Designing a minibinder for a Thermoplasmata phosphatase domain

How do you cover greasy side chains without stranding the charges beside them? That is the problem at this site on a phosphotyrosine protein phosphatase I domain-containing protein from Thermoplasmata, where aromatic and aliphatic residues mingle with aspartates and arginines. All structures and binding effects here are model predictions, and experiments might show something different.

The target sequence: MLDKKNKKVSVLFVDGANDLQSQIAEYFLREAYGDRYESYSAGPHKDFIDCDMISVMYQHGYDIRRAVSKDTGSKDLPEAFDYVVFLQRSTHEEIGDRVPPGSKVILKDFGSRSDFKATDDMELFQCYTDLIERIRSWVAETFADPSSLDDKASA

The starting binder, 89 residues long: DSSERSRKFLKLLKKILRIIFLKVVKRFDDSDDDDDDDREYRVKRFRRHFEKLTKRLEKAMENPTEEQVRSFSKWFITQLILFLDFFFR

Folding the sequences together gives this model.
């Protein structure tokens, strides 16, 4: 434990495409607690970044303009993480058994973009705003104390 | 008439968007020296984003109210800034 007091806890946020929720969580963990955590994100089915997410984030002062969707085998990722956090239940069901044994798993399902109920663009942007705030609040609460993370990991 | 001013402003935005699209497409066709996978990703991302912007602009032009135009314009300007940053960086 001596050297681990000086090391940051590594966290990988995972959803299906790494184009929305996992990018948001990665950003807020880095912004709020980057002194304690190394924050990453990926997904098994990389896709194009959600442009509406970037725009709504930007309008609220959150700059993720450089975000790029990554698959789980990306060279830009460490080979191992202290925690792997699934932000979609379907993604956990798909690849959760492929998480290496050294990583602890957390599941917090934020659903998917198909769950948005909007009839116009203003309602749609509000759906993005609501999702962003839900993730920001959950990250702020969940990661405030690294010693409490094991209580949230799957048994 | 504020509705007519709104329509004129949206028509201007449409002209700007078309000019940007044509310049990006031409520059992409003239440049052929980058990594094919990275270039292909950037092209597809650009086309997807441009199509989304175009559809929203056309929808805003159908029934422009001052509130809808104001909200759309903030979002649209943000998207143009992100376009330029993405394309040139």
């Amino acid at each position: 434990m001596l050297d681990k007091k000086n090391k940051k806890v590594s966290v990988l946020f995972v959803d299906g495409a790494n184009d929305l929720q996992s990018q948001i969580a990665e950003y807020f963990l880095r912004e709020a607690y980057g002194d304690r955590y190394e924050s990453y994100s990926a997904g098994p089915h990389k896709d194009f970044i959600d442009c509406d997410m970037i725009s709504v984030m930007y309008q609220h002062g959150y700059d993720i303009r450089r975000a790029v969707s990554k698959d789980t085998g990306s060279k830009d990722l460490p080979e191992a993480f202290d925690y792997v956090v699934f932000l979609q239940r379907s993604t956990h069901e798909e690849i959760g058994d492929r998480v290496p044994p050294g990583s602890k798993v957390i599941l917090k399902d934020f659903g998917s973009r198909s769950d948005f109920k909007a009839t116009d663009d203003m309602e749609l942007f509000q759906c993005y705003t609501d999702l962003i705030e839900r993730i920001r609040s959950w990250v702020a609460e969940t990661f405030a104390d690294p010693s409490s993370l094991d209580d949230k990991a799957s048994a | 008439d504020s509705s007519e001013r709104s329509r004129k402003f949206l028509k201007l935005l449409k002209k700007i968007l078309r000019i940007i699209f044509l310049k990006v497409v031409k520059r992409f066709d003239d440049s052929d020296d980058d990594d094919d996978d990275d270039r292909e990703y950037r092209v597809k991302r650009f086309r997807r984003h441009f199509e989304k912007l175009t559809k929203r602009l056309e929808k805003a032009m159908e029934n422009p109210t001052e509130e809808q135009v104001r909200s759309f314009s903030k979002w649209f300007i943000t998207q143009l800034i992100l376009f330029l940053d993405f394309f040139f960086r």

The binder meets the target with its second and third helices. Each design alters the best one so far, the working design, and is compared with it.

Do the replacements F21K and L82M improve binding? Result: yes, by a large predicted margin. On helix 3, the binder's L82 rests against target I54 and R65. M82 keeps both, reaches target Y58 and forms a backbone hydrogen bond to R65, perhaps because an unbranched, flexible side chain fits better here. Position 21, on helix 1, makes no lasting target contact before or after, but neither replacement is tested alone, so the credit cannot be divided. Both enter the working design.

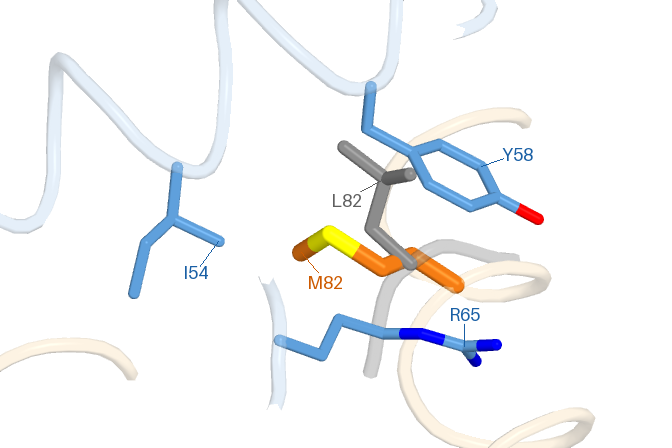
L82M beside target I54, Y58 and R65, with the old binder laid onto the new pose, the old side chain gray, the new one orange and the target blue. In every panel, a dashed line is a polar contact in that particular model; the text counts only contacts that most of the models share.

Might the Y41V, D85F variant bind more poorly? Result: yes, far poorer binding is expected. The binder's Y41, on helix 2, lies against target F48 and V68 and hydrogen bonds to the backbone of D47 and I49. Valine has neither its reach nor its hydroxyl. On helix 3, D85 only grazes target Y58 and R65. The variant has no reliable modelled placement, so its contacts are unknown.

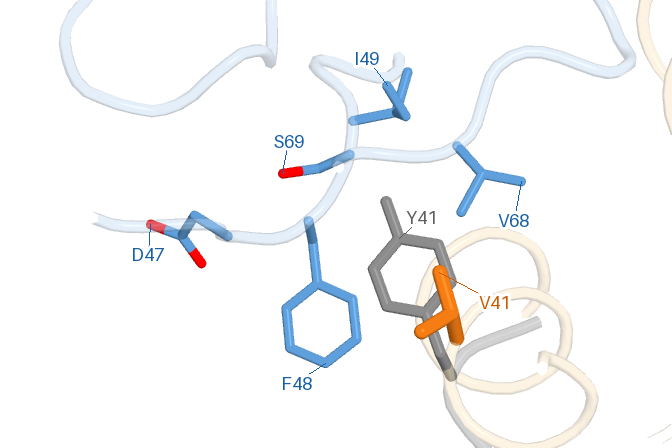
Y41V laid onto the earlier pose, near target D47, F48, I49 and V68.

What is the expected affinity change for R45E with F86Y? Result: a large decrease. The binder's R45, on helix 2, touches target I54 and hydrogen bonds to the backbone of R65, while F86, on helix 3, leans on target R65 and R66. Glutamate reverses the charge and cannot donate a hydrogen bond, and tyrosine adds a hydroxyl to accommodate. Either could matter, but the complex is too uncertain to tell.

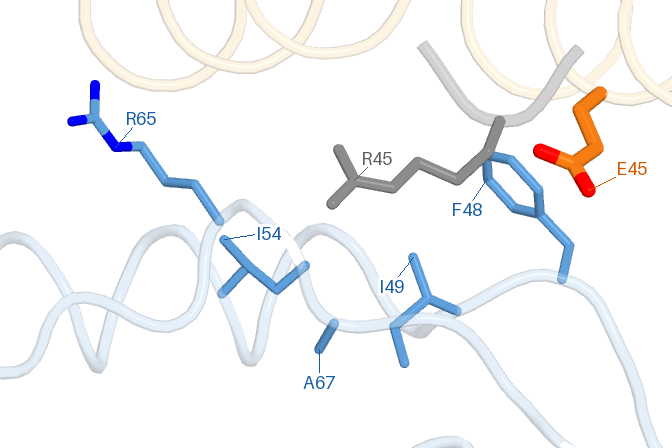
R45E with target F48, I49, I54 and R65.

Does Y41Q with R45L improve binding? Result: no, it is predicted to make binding much worse. The binder's Q41 retains only target V68, and L45 touches target I49 instead of I54 and R65. Both positions lose their hydrogen bonds to the target backbone, and F48 loses an aromatic partner, which together plausibly loosen the hold on the loops.

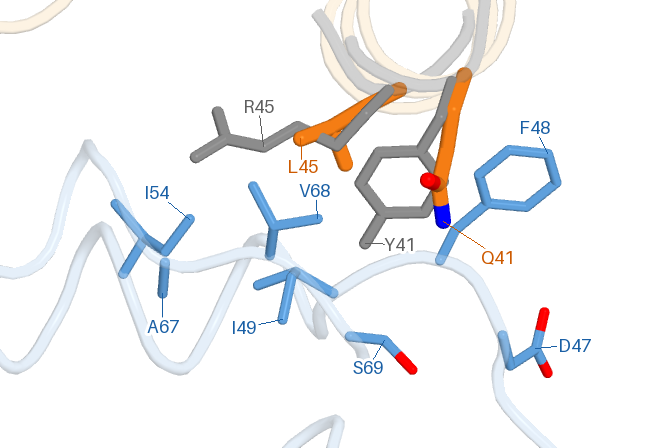
Y41Q and R45L among target D47, F48, I49, I54 and V68.

Might K74L weaken binding? Result: yes, it should be much weaker. Neither lysine nor leucine at this helix 3 position touches the target consistently. Elsewhere, the binder's H49 loses target I54 and S55, and its W75 trades a hydrogen bond with target Q59 for one with S55. These shifts do not clearly explain so large a drop.

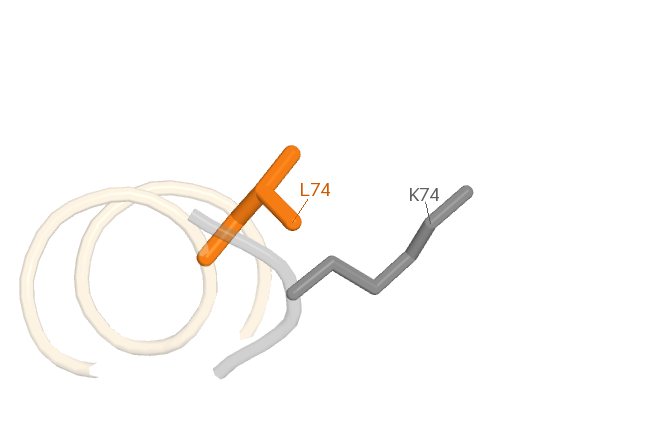
K74L, with no target residue close enough to draw.

How is affinity expected to change with Y41K and M82F? Result: it falls sharply. Lysine removes the binder's ring from target F48, while phenylalanine puts a rigid ring where methionine fits among target I54, Y58 and R65. No dependable pose emerges, and the two effects cannot be separated.

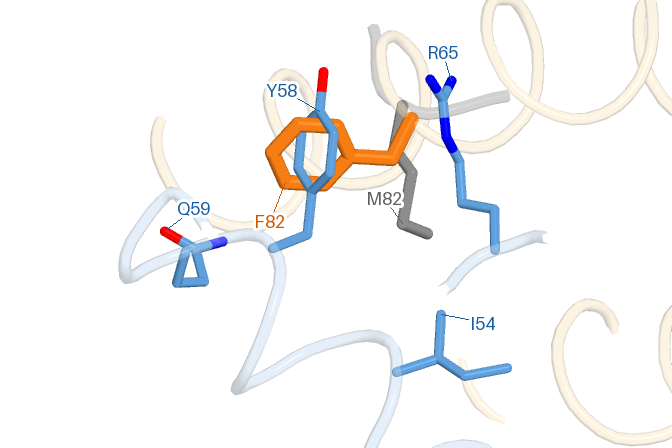
M82F laid onto the earlier pose, beside target I54, Y58 and R65.

Does Y41F alone improve binding? Result: no, predicted binding is far worse. The model cannot place this binder with confidence, although it lacks just one hydroxyl. That group lets tyrosine hydrogen bond to the target backbone at D47 and I49, so the inference is that a ring alone is not enough here.

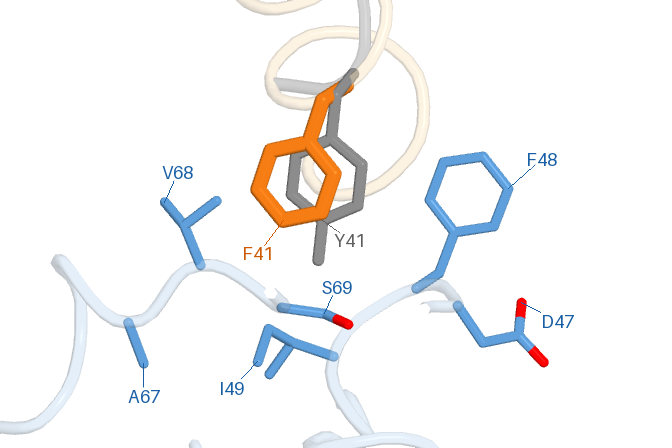
Y41F laid onto the earlier pose, near target D47, F48, I49 and V68.

Might Y41F with K52R bind more poorly? Result: yes, much poorer binding is expected. The binder's K52, on helix 2, forms a salt bridge with target D52, which arginine could in principle preserve. The pose is unresolved, however, and since Y41F does so much damage alone, we learn little about arginine.

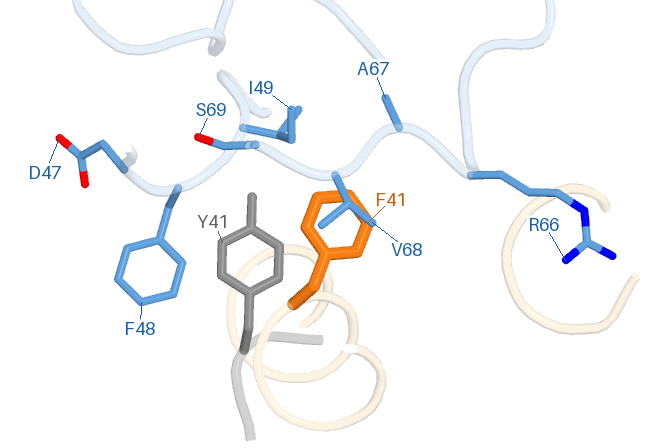
Y41F from this pair, laid onto the earlier pose near target D47, F48 and I49.

What affinity change is expected for M82I with D85E? Result: a large decrease. The binder's I82 keeps target I54 and R65 and adds S55, but loses Y58 and the backbone hydrogen bond. E85 gains a salt bridge to target R65, while binder Y41 loses its bond to target I49. Branched isoleucine may fit less well than methionine, and a new salt bridge is no guarantee of a better design.

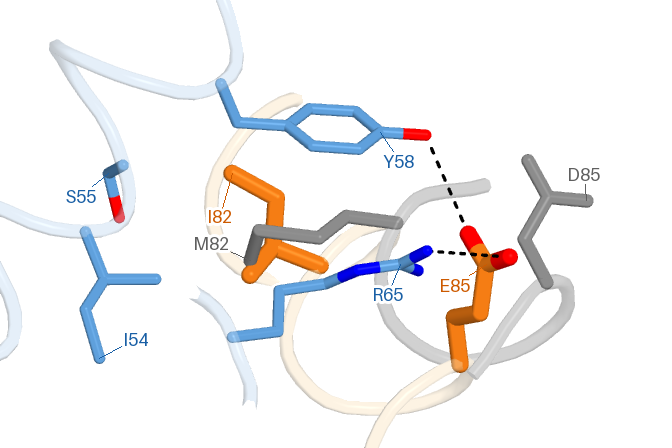
M82I and D85E with target I54, S55, Y58 and R65.

Does Y41F with R48I improve binding? Result: no, modelled binding is much worse. The binder's R48, on helix 2, rests on target F48, where arginine can offer both a hydrocarbon stem and a cation to the ring. Isoleucine is shorter and uncharged. With no trustworthy pose and Y41F also present, its own effect is unknown.

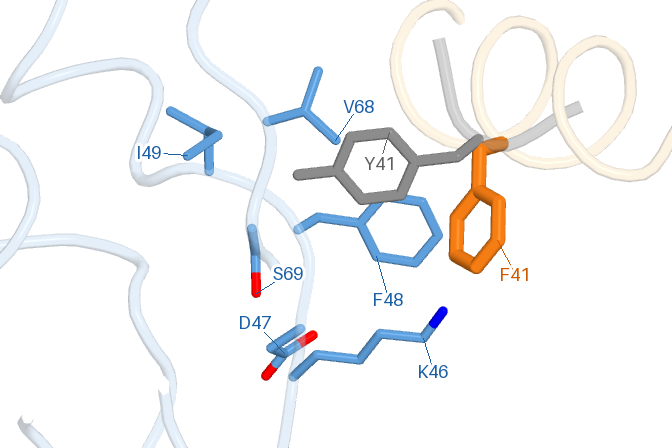
Y41F from this pair, with target D47, F48, I49 and V68.

Might K44F bind more poorly? Result: yes, it should bind far more poorly. The binder's K44, on helix 2, also lies against target F48. Two rings can stack, yet this variant finds no convincing position on the target. Lysine's flexibility, or its positive charge near the ring, may suit the spot better.

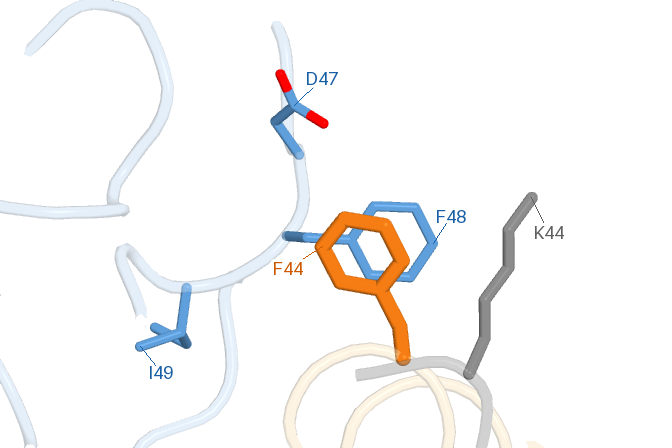
K44F laid onto the earlier pose, near target D47, F48 and I49.

What is the expected affinity change for R48M with M82Y? Result: a steep decrease. Methionine removes the binder's charge beside target F48, and tyrosine brings a bulky ring to target I54, Y58 and R65. Crowding at position 82 would also fit the phenylalanine variant, but both carry a second replacement and neither yields a reliable pose.

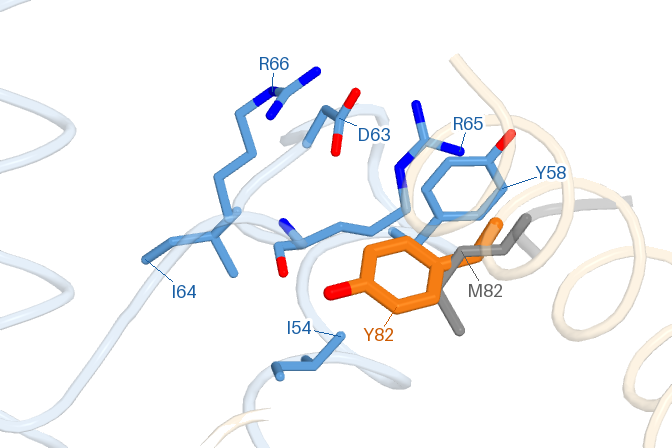
M82Y laid onto the earlier pose, among target I54, Y58, R65 and R66.

Does M82A improve binding? Result: no, it is predicted to be far worse. The binder's A82 touches only target R65, giving up I54, Y58 and the backbone hydrogen bond, while its neighbour F83 picks up target C51. This single replacement suggests that position 82 needs enough length to span the hydrophobic patch.

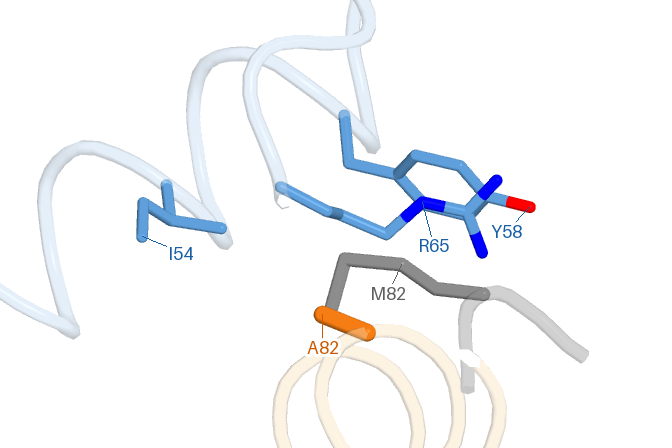
M82A facing target I54, Y58 and R65.

Might H49D bind more poorly? Result: no, it should bind better. On helix 2, the binder's H49 touches target C51 and I54 and hydrogen bonds to S55, whereas D49 keeps only C51. Elsewhere, binder R45 gains target F48, T78 gains S55 and R89 bonds to the backbone of R65, while Y41 loses I49 and V68. The smaller side chain may let the helices settle differently, though the contacts give no clear explanation. H49D joins the working design.

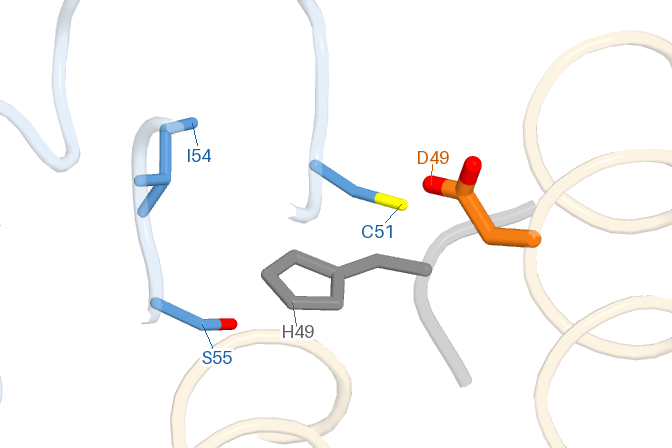
H49D beside target C51, I54 and S55.

How is affinity expected to change with S71Y and K74L? Result: it decreases. On helix 3, the binder's S71 and K74 merely brush target M122 and Q59, respectively. Y71 now presses on D121 and M122, and L74 on Q59, but binder M82 loses target Y58 and binder R56 loses target F125. Added contact at this end may come at the expense of packing elsewhere.

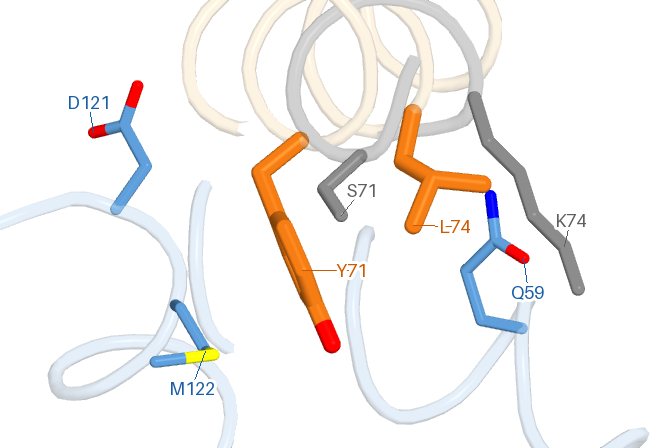
S71Y and K74L with target Q59, D121 and M122.

Does Y41F with R45Q improve binding? Result: no, predicted binding is much worse. In the working design, binder Y41 and R45 both rest on target F48. F41 keeps it and adds target K46 and D47, and Q45 keeps it and bonds to the backbone of target I49, but binder M82 loses target Y58. Y41 already lacks its backbone hydrogen bonds here, so those cannot explain this drop. Losing arginine's charge or the Y58 contact may contribute.

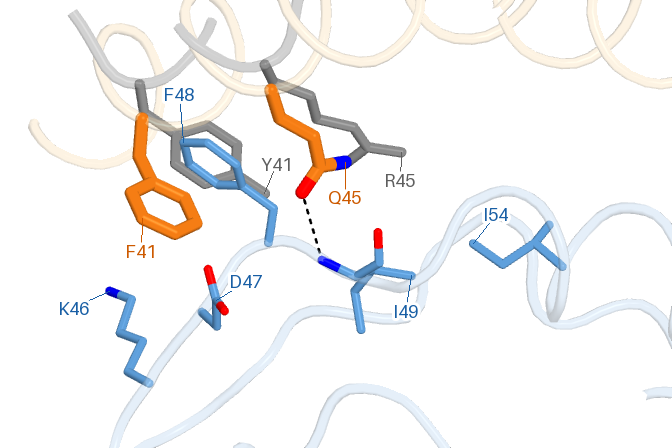
Y41F and R45Q near target K46, D47, F48 and I49.

The best design overall carries F21K, L82M and H49D. It has a confidently modelled interface and is predicted to bind far better than the start.

Its sequence: DSSERSRKFLKLLKKILRIIKLKVVKRFDDSDDDDDDDREYRVKRFRRDFEKLTKRLEKAMENPTEEQVRSFSKWFITQLIMFLDFFFR

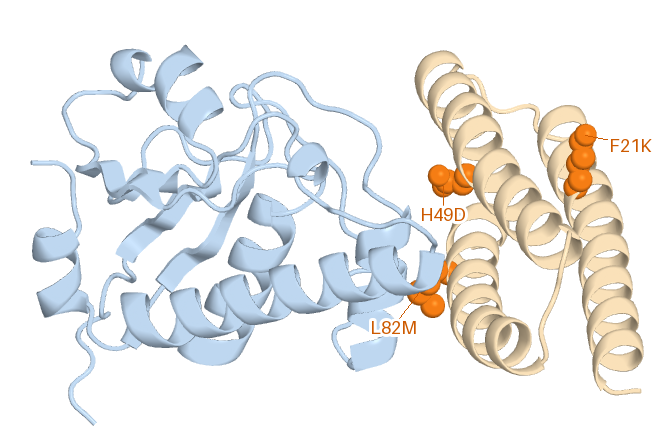
The final complex, with the target pale blue, the binder pale orange and side chains that differ from the start as orange spheres.

So what does this target want? The predictions favor surrounding its F48 with a tyrosine at binder position 41 and long, positive side chains at 44, 45 and 48. They favor flexible methionine at 82, spanning target I54, Y58 and R65, and aspartate over histidine at 49, beside target C51. The best design also pairs binder K52 and R56 with target D52, R56 with target D121, and D85 with target R65, while binder W75 covers target F125 and T78 meets target S55, Y58 and Q59. These contacts are not tested individually.

The clearest things to avoid are Y41F, K44F, K74L and M82A, each predicted to be very costly alone. Rings or isoleucine at 82 and replacements at 45 or 48 also fare badly, though only in pairs. Extra contacts by themselves are a poor guide to predicted binding at this site.